How a nanobody meets a bacteriocin transporter: reading the interface one variant at a time

The target is a bacteriocin transporter from Bacillales; the sequence modelled here may be just one domain of it. The binder is a nanobody, a single antibody domain of 114 residues that usually grips its target with three loops, CDR1, CDR2 and CDR3. Everything said here about structure or binding is computed, and none of it has been measured.

Target sequence: MKNKIFGAILYLSLALGLSTAAYASTEYAEGGTWSHGVGSKYVWSYYYHGHKGHGATAIGKYRSFSGYTRAGVKAKASATKNNWWVNRAYYNIY

Starting binder sequence: QVQLVESGGGLVQAEGSLRLSCLVSGDLFSIAVLGWYRQAPGKQREFVARINSEGITDYADSVRGRFTISKDNSKKTLYLQMGSLQPEDTAVYYCRLYALRDYWGQGTQVTVSS

A model of the two together, with the target as the first chain:
Amino acid sequence: MKNKIFGAILYLSLALGLSTAAYASTEYAEGGTWSHGVGSKYVWSYYYHGHKGHGATAIGKYRSFSGYTRAGVKAKASATKNNWWVNRAYYNIY
Amino acid sequence: QVQLVESGGGLVQAEGSLRLSCLVSGDLFSIAVLGWYRQAPGKQREFVARINSEGITDYADSVRGRFTISKDNSKKTLYLQMGSLQPEDTAVYYCRLYALRDYWGQGTQVTVSS
Repeated sequence: MKNKIFGAILYLSLALGLSTAAYASTEYAEGGTWSHGVGSKYVWSYYYHGHKGHGATAIGKYRSFSGYTRAGVKAKASATKNNWWVNRAYYNIY
Repeated sequence: QVQLVESGGGLVQAEGSLRLSCLVSGDLFSIAVLGWYRQAPGKQREFVARINSEGITDYADSVRGRFTISKDNSKKTLYLQMGSLQPEDTAVYYCRLYALRDYWGQGTQVTVSS
């Protein structure tokens, strides 16, 4: 389950002739679908849960919060990448 | 998945030179901050040097002028050129990658004899 989707976004970026290389992952997490990654300019976190209120957070040069997001709606957060520190992506369930 | 494998450690005499390498698997190399840390016996792990995705470098004061960090994006390899080595540089040297998480190598031993 861990090694599943992580190359897909990188492939798509290369196929479109975009600048390099992102790490991206999509995984099932706590009953929802969590997509997150970091590229040349942004860190991002997207989380969808069909049954519970939820949220997403991205931390780069600043913190970005989706806020409370209803079941059935994708929560989205992104921030400018920090070039000197760890960037972080999170999701949460209410 | 990201793996970091250090190599190039060994025994060297004082005032000598050594070059460490860290081979990085995975997709994060070109966008991450990469660094070297070291840990001497009985001490806490300490920062040595780092290089960001734009190629800008930063060094601990104790190694500035003697050590040079560099990287080769095509080989996904981080380097530490260590010169003017002293016994106080004896430690296990660790490669670190900063991206969404911290990733660490297993370390390579550097021993500087007087």

Residues are numbered straight along each chain as shown, not by an antibody scheme. The starting design has no placement on the target that the model trusts, so there is no reliable list of contacts to begin from. What can be read is its sequence: CDR1 runs through D27, L28, I31 and V33, CDR2 through R50, N52, S53, I56 and D58, and CDR3 through Y98, A99, L100 and R101. Each variant below is built on the template, meaning the best design so far, and is compared with it.

Binding of this binder to the target, given L28->V + Y98->L, is predicted to rise by a large margin. L28 is in CDR1 and Y98 in CDR3, and neither has a trustworthy contact beforehand. Afterwards the model settles on a pose in which V28 lies against the target's Y23 and L98 against its W85 and V86. Small greasy side chains probably suit these greasy neighbors, though the two mutations can't be credited separately. Both carry forward into the new template.

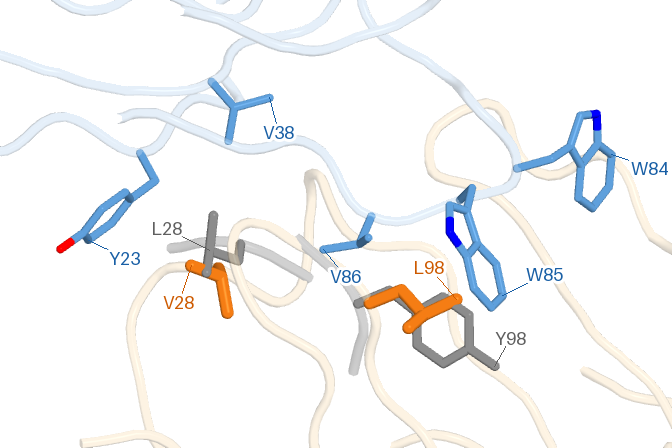
L28->V + Y98->L in close-up, with the old side chains in gray, the new ones in orange and the target's Y23, V38, W84, W85 and V86 in blue. Each close-up shows one of several predicted models, with close polar atoms joined by dashes; the text goes by what most predictions agree on, which may be fewer bonds.

Introducing A99->Y + L100->Y into the binder sharply decreases its predicted affinity for the target. Both residues are in CDR3. In the template, A99 shares a backbone-to-backbone hydrogen bond with the target's N87, while L100 sits against Y23, V38, N87 and R88. With two tyrosines there, the model finds no pose it trusts. Two much larger side chains side by side may simply be too bulky, but the pair doesn't show which one matters more. The template stays as it was.

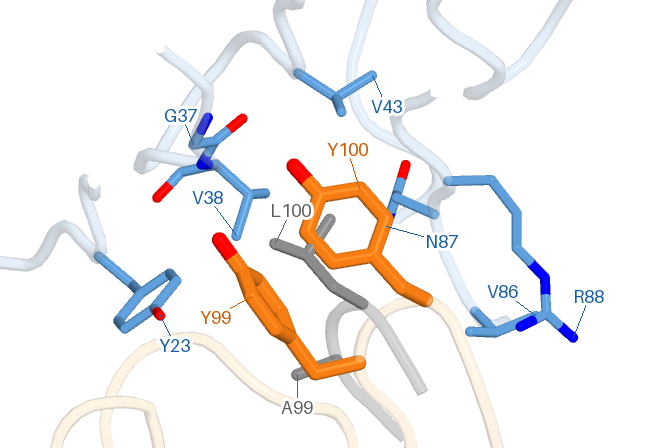
A99->Y + L100->Y, with the variant laid onto the earlier design's pose, near the target's Y23, V38, N87 and R88.

Introducing S53->T + L100->A into the binder lowers its predicted affinity for the target, again by a lot. S53, in CDR2, hydrogen-bonds to the target's K81, and L100 holds the same four-residue patch as before. Neither contact can be read in the variant, because the trusted pose is gone. Alanine is much shorter than leucine and probably can't fill the same space. Threonine keeps the hydroxyl, so it looks like the milder change, but it isn't tested alone. Neither mutation is kept.

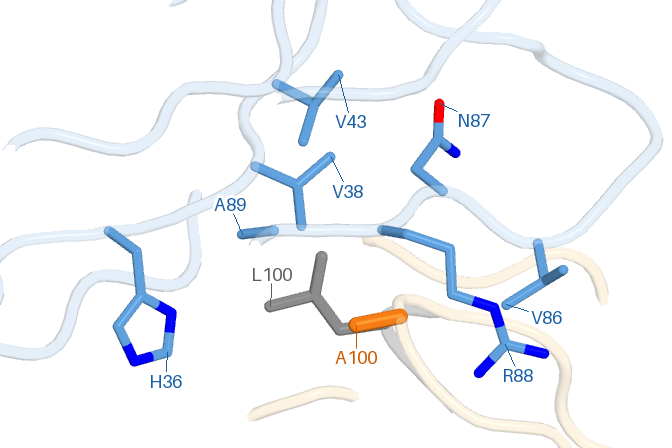
L100->A, with the variant laid onto the earlier design's pose, near the target's V38, V86, N87 and R88.

Next is the variant tagged R50->K + D58->Q + L100->Y; the binder is now predicted to bind the target far less readily. The first two positions are in CDR2. R50's side chain hydrogen-bonds to the backbone of the target's W84 and also rests on that tryptophan, which D58 touches too. L100 has its usual place by Y23, V38, N87 and R88. All of this is lost along with the confident pose. Tyrosine at 100 is again bulkier and more polar than leucine, which may hurt, but three simultaneous mutations leave the blame shared. The template is unchanged.

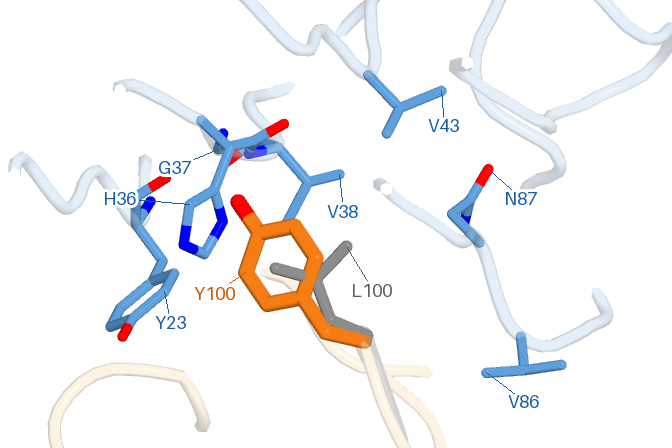
L100->Y, with the variant laid onto the earlier design's pose, near the target's Y23, G37, V38 and N87.

It seems that the D27->S + L100->I variant is predicted to bind the target much less strongly than the template. D27, in CDR1, lies against the target's Y23, and L100 touches Y23 as well as V38, N87 and R88. No reliable pose remains. Isoleucine is as large and as greasy as leucine and differs only in where it branches, so if position 100 is responsible, the shape of the side chain may count there as well as its character. D27->S could also contribute. Both mutations are dropped.

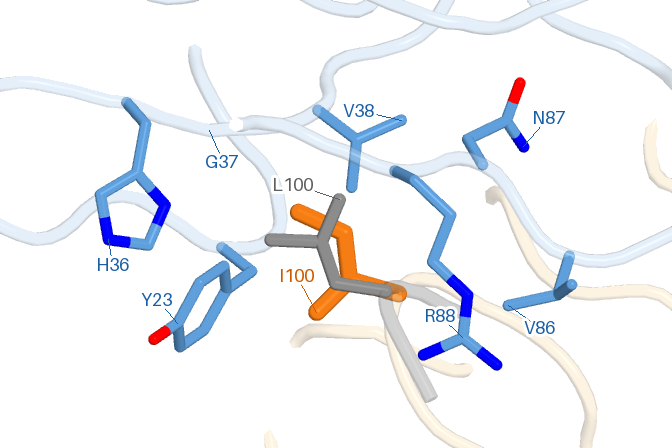
L100->I in close-up, near the target's Y23, V38, N87 and R88.

With V28->L + L98->F in place, the target is predicted to be engaged far worse than by the template. Here the pose survives, and the direct contacts look the same: L28 still meets the target's Y23, and F98 still meets W85 and V86. Elsewhere, the binder's V33 and N52 both gain contact with N83, while L100 loses R88. That is a small change beside such a large predicted drop, so the contacts don't really explain it. V28 and L98 stay in the template.

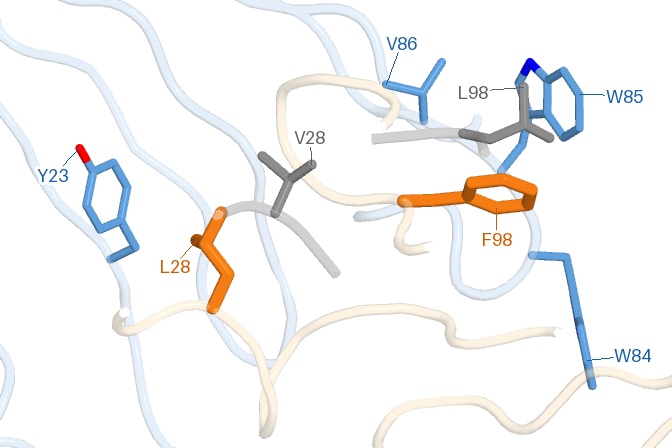
V28->L + L98->F in close-up, near the target's Y23, W84, W85 and V86.

Binding of this binder to the target, given R50->K + L100->I, is predicted to drop steeply. R50 uses its side chain to hydrogen-bond to W84's backbone and lies against W84 itself; L100 covers Y23, V38, N87 and R88. The variant has no pose the model trusts. Lysine keeps the positive charge of arginine, so charge alone wouldn't account for a loss at position 50, but isoleucine at 100 is present too and the two can't be separated. Nothing carries over.

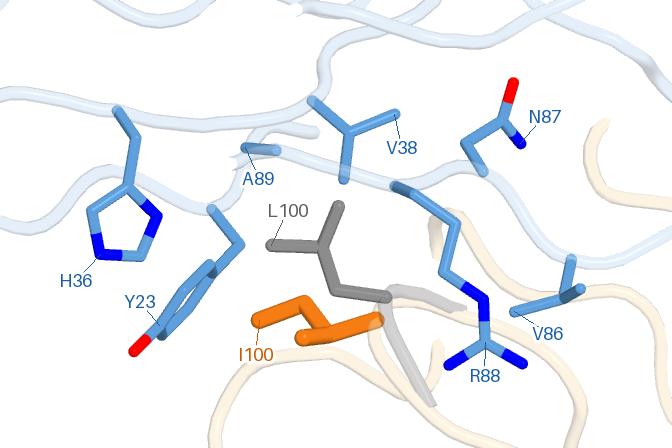
L100->I, with the variant laid onto the earlier design's pose, near the target's Y23, V38, N87 and R88.

Introducing I56->V + L100->H into the binder decreases its predicted affinity for the target by a large margin. In CDR2, V56 keeps the contact I56 had with the target's W84. H100, however, leaves all four of L100's partners and only grazes Y11, and the whole binder shifts. The new pose has gains, with E54 forming a salt bridge to K81, N52 bonding to the backbone of N83 and I31 meeting Y11, but V28 loses Y23 and I31 loses A21 and A22. Histidine is more polar than leucine, which probably suits the old greasy spot poorly. The template stands.

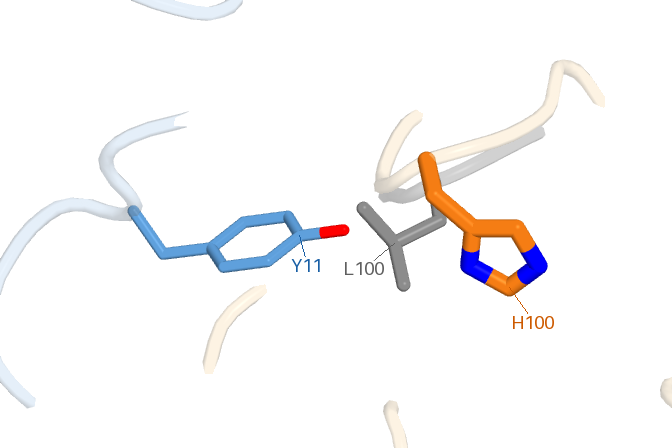
L100->H, with the old binder laid onto the new pose, near the target's Y11.

Introducing S30->K + T57->L + L100->D into the binder lowers its predicted affinity for the target, and the fall is large. S30 only grazes A21, and K30 has no steady contact; position 57 brushes W84 before and after. D100 gives up L100's patch for a light touch on I9 and Y11, and the pose shifts. I31 again gains Y11 and loses A21 and A22, and V28 loses Y23, while N52 and S53 pick up hydrogen bonds to the backbone of N83 and L12. A charged aspartate is a likely misfit where leucine met Y23 and V38. All three mutations are left out.

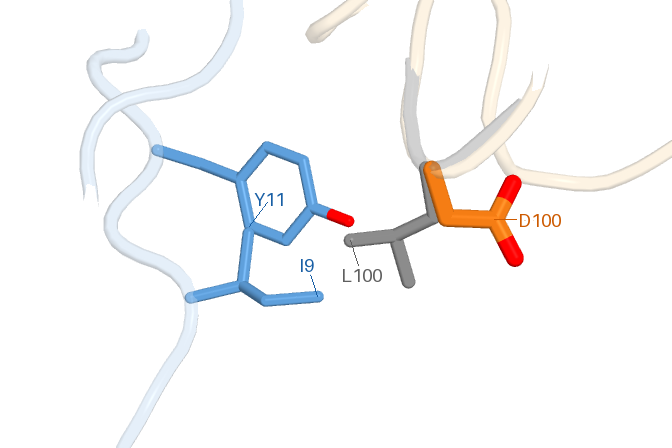
L100->D, with the old binder laid onto the new pose, near the target's I9 and Y11.

Now take the variant tagged V33->L + I56->H + A99->L; the binder is predicted to bind the target more readily, a plain gain. L33 in CDR1 and H56 in CDR2 both keep contact with the target's W84, as V33 and I56 did. L99 keeps the backbone hydrogen bond to N87 and adds contact with V38, probably because leucine is longer and greasier than alanine. Around them, N52 reaches N83, S53 hydrogen-bonds to N83, I31 trades V38 for S40, and R96 loses W85. No one mutation can claim the gain. All three enter the template.

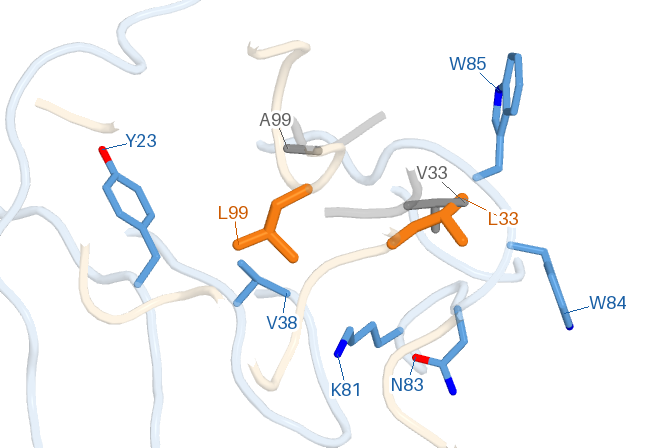
V33->L + I56->H + A99->L in close-up, near the target's V38, N83, W84 and W85.

It seems that the D27->T + L98->V variant is predicted to bind the target more strongly than the template, again by a plain margin. D27 lies against the target's L10 in this template, and T27 only grazes I9. V98 keeps V86 but lets go of W85. In return, V28 gains A21, I31 regains V38 while giving up S40, and L99 gains Y23. Removing a negative charge beside greasy residues may help, but the smaller side chain at 98 could matter as much. T27 and V98 both join the template.

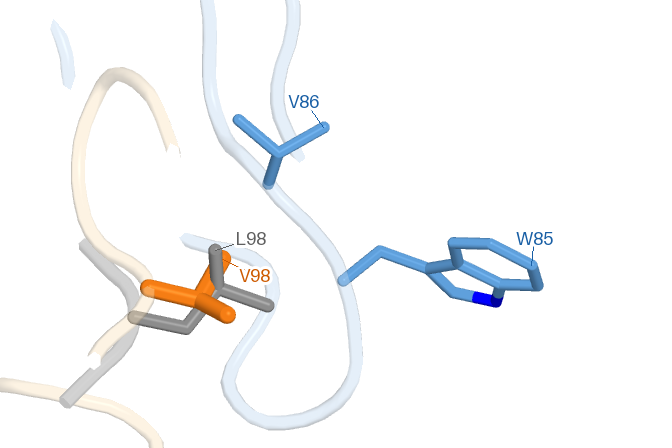
L98->V in close-up, near the target's W85 and V86.

With N52->V + H56->V in place, the target is predicted to be engaged far worse than by the template. Both positions are in CDR2. N52 touches the target's N83 and W84, and H56 lies against W84. The variant has no reliable pose. Valine can't hydrogen-bond through its side chain as asparagine can, so polar N83 may be poorly served, though the histidine is lost at the same time. N52 and H56 remain.

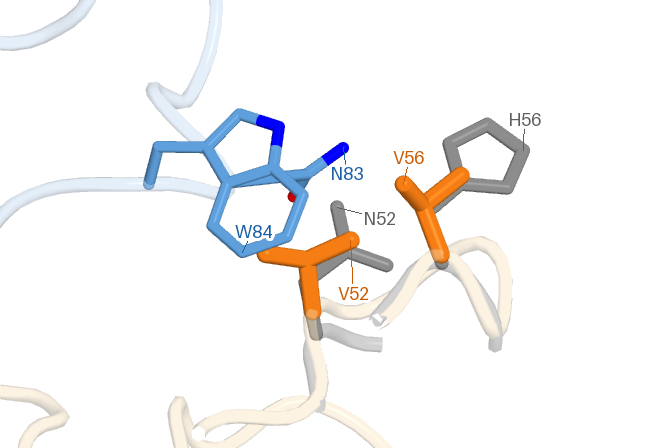
N52->V + H56->V, with the variant laid onto the earlier design's pose, near the target's N83 and W84.

Binding of this binder to the target, given G26->R + I31->V, is predicted to drop, plainly but not drastically. In CDR1, G26 only grazes the target's I9, and R26 finds no steady contact. I31 touches A21, A22, V38 and G39, and its backbone hydrogen-bonds to K81. V31 keeps that bond and the contact with G39 but loses the other three, as might be expected of a shorter side chain. The arginine may add to the cost. The template keeps G26 and I31.

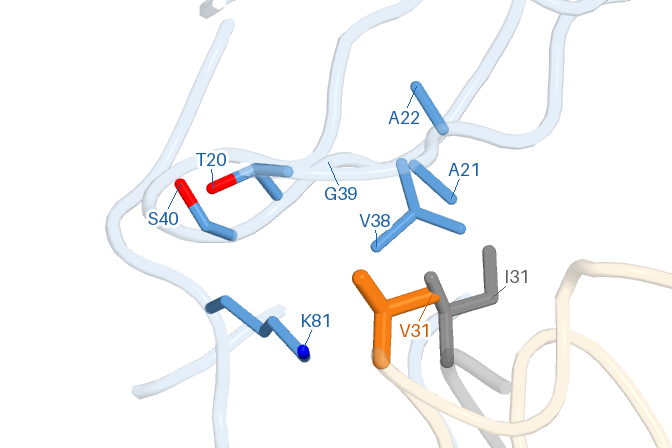
I31->V in close-up, near the target's A21, A22, V38, G39 and K81.

Introducing L33->F + L100->S into the binder greatly decreases its predicted affinity for the target. L33 rests on the target's W84, and L100 now meets Y23, G37, V38 and N87. The model no longer trusts any pose. Serine is small and polar, a probable poor substitute for leucine beside Y23 and V38. Whether phenylalanine at 33 would be tolerated by itself can't be told. Both leucines stay.

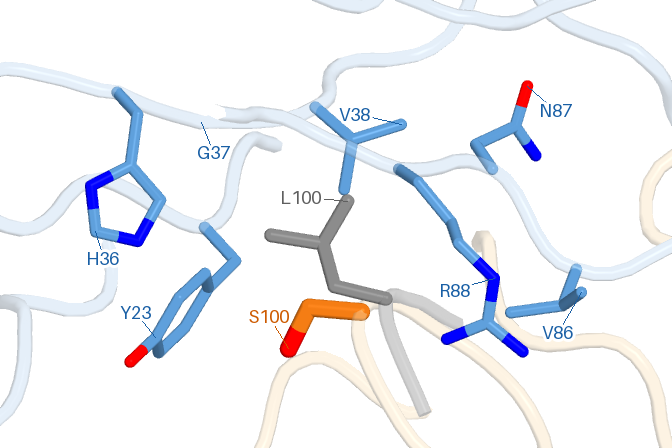
L100->S, with the variant laid onto the earlier design's pose, near the target's Y23, G37, V38 and N87.

Introducing L33->D + N52->L into the binder lowers its predicted affinity for the target by a large margin. L33 lies on W84, and N52 touches both N83 and W84; no confident placement survives to show what replaces them. This pair puts a charge where a greasy side chain was and a greasy side chain where a polar one was. Either swap could plausibly hurt, and they aren't separated. The template is unchanged.

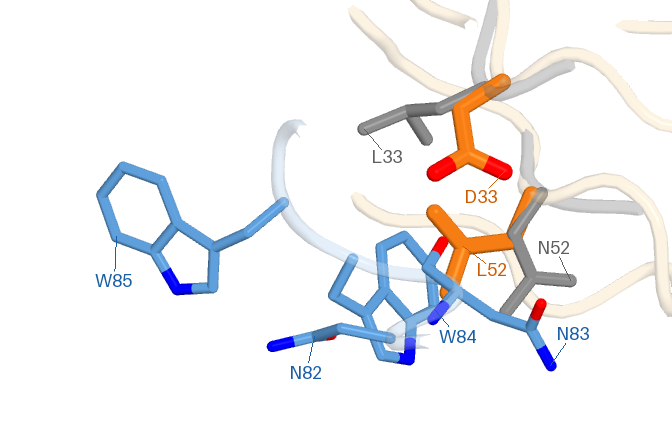
L33->D + N52->L, with the variant laid onto the earlier design's pose, near the target's N83 and W84.

Then there is the variant tagged I31->L + S53->K; the binder is predicted to bind the target much less readily. L31 keeps A21, A22, G39 and the backbone hydrogen bond to K81, swapping V38 for S40. S53 hydrogen-bonds to K81 and N83, whereas K53 loses both bonds and merely rests against S40 and N83. Placing a positive lysine near the target's own K81 is probably unfavorable, though I31->L may share the blame. Neither mutation is kept.

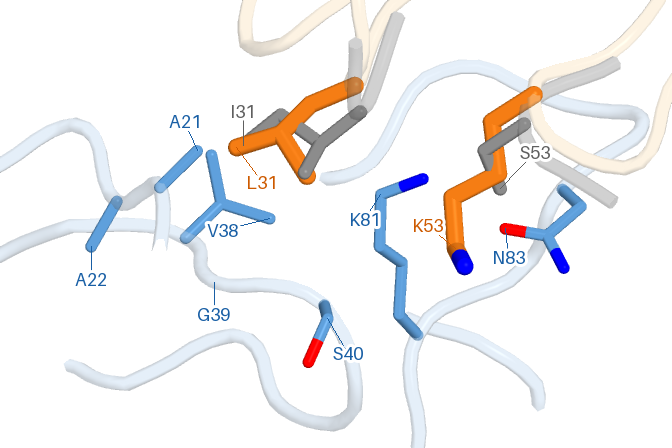
I31->L + S53->K in close-up, near the target's V38, S40, K81 and N83.

It seems that the N52->Q + R101->Y variant is predicted to bind the target far less strongly than the template. N52 holds N83 and W84, while R101, in CDR3, only grazes V86. The trusted pose disappears. Glutamine has the same amide group as asparagine on a longer chain, so length may be the problem at 52, but R101->Y isn't ruled out. N52 and R101 stay.

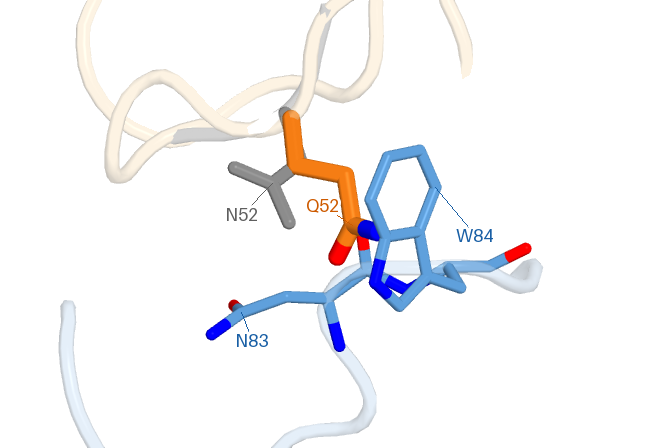
N52->Q, with the variant laid onto the earlier design's pose, near the target's N83 and W84.

With V28->L + H56->I + L99->A in place, the target is predicted to be engaged worse than by the template, a plain loss. V28 touches I9, A21, A22 and Y23, but L28 keeps only A22. I56 still meets W84. A99 keeps the backbone bond to N87 but loses Y23 and V38, as a shorter side chain plausibly would. T27 gains contact with A22 and a hydrogen bond to its backbone, and I31 swaps A21 for S40, while R50 loses its bond to W84's backbone. The template keeps V28, H56 and L99.

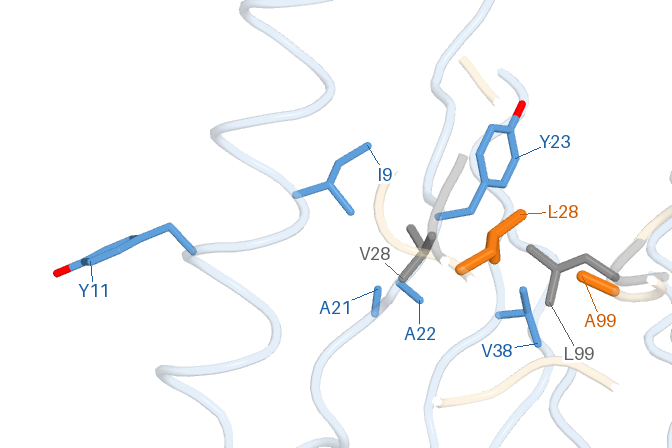
V28->L + L99->A in close-up, near the target's I9, A21, A22, Y23 and V38.

The best design overall is therefore the template set by D27->T + L98->V. Relative to the start it carries T27, V28, L33, H56, V98 and L99, and it is predicted to bind far better, with a confident modelled pose.

Best binder sequence: QVQLVESGGGLVQAEGSLRLSCLVSGTVFSIALLGWYRQAPGKQREFVARINSEGHTDYADSVRGRFTISKDNSKKTLYLQMGSLQPEDTAVYYCRLVLLRDYWGQGTQVTVSS

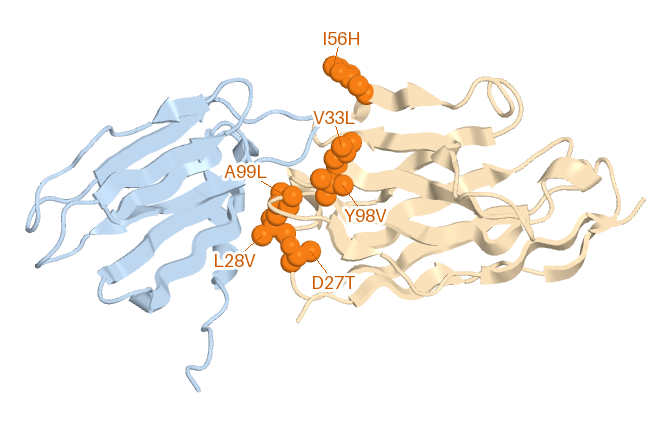
The whole complex, target in pale blue and binder in pale orange, with side chains that differ from the start shown as orange spheres.

What does this target want from a binder? The predictions favor a greasy center framed by a few exact polar contacts. Position 100 in CDR3 is the most consistent: leucine sits against Y23, G37, V38 and N87, and every variant replacing it, with tyrosine, alanine, isoleucine, histidine, aspartate or serine, is predicted to be far worse. Each had company, so the case is strong but not isolated. Next to it, position 99 favors leucine over alanine for reaching Y23 and V38, and position 98 seems to prefer a compact greasy side chain against V86 to an aromatic one.

In CDR1, valine at 28 and isoleucine at 31 suit the patch of A21, A22 and their neighbors; even close greasy relatives are predicted to do worse, always alongside other mutations. Leucine at 33 suits W84, and an aspartate there is best avoided. Position 27 touches little, and threonine is acceptable.

CDR2 calls for precision. The predictions favor keeping asparagine at 52 for N83 and W84, a small hydroxyl side chain at 53 for K81 and N83, and arginine at 50 for W84, though the evidence on 50 is always mixed with changes at 100. Avoid a lysine at 53, facing K81. Position 56 is less settled: histidine, isoleucine and valine can all touch W84, and histidine is simply what the best design carries.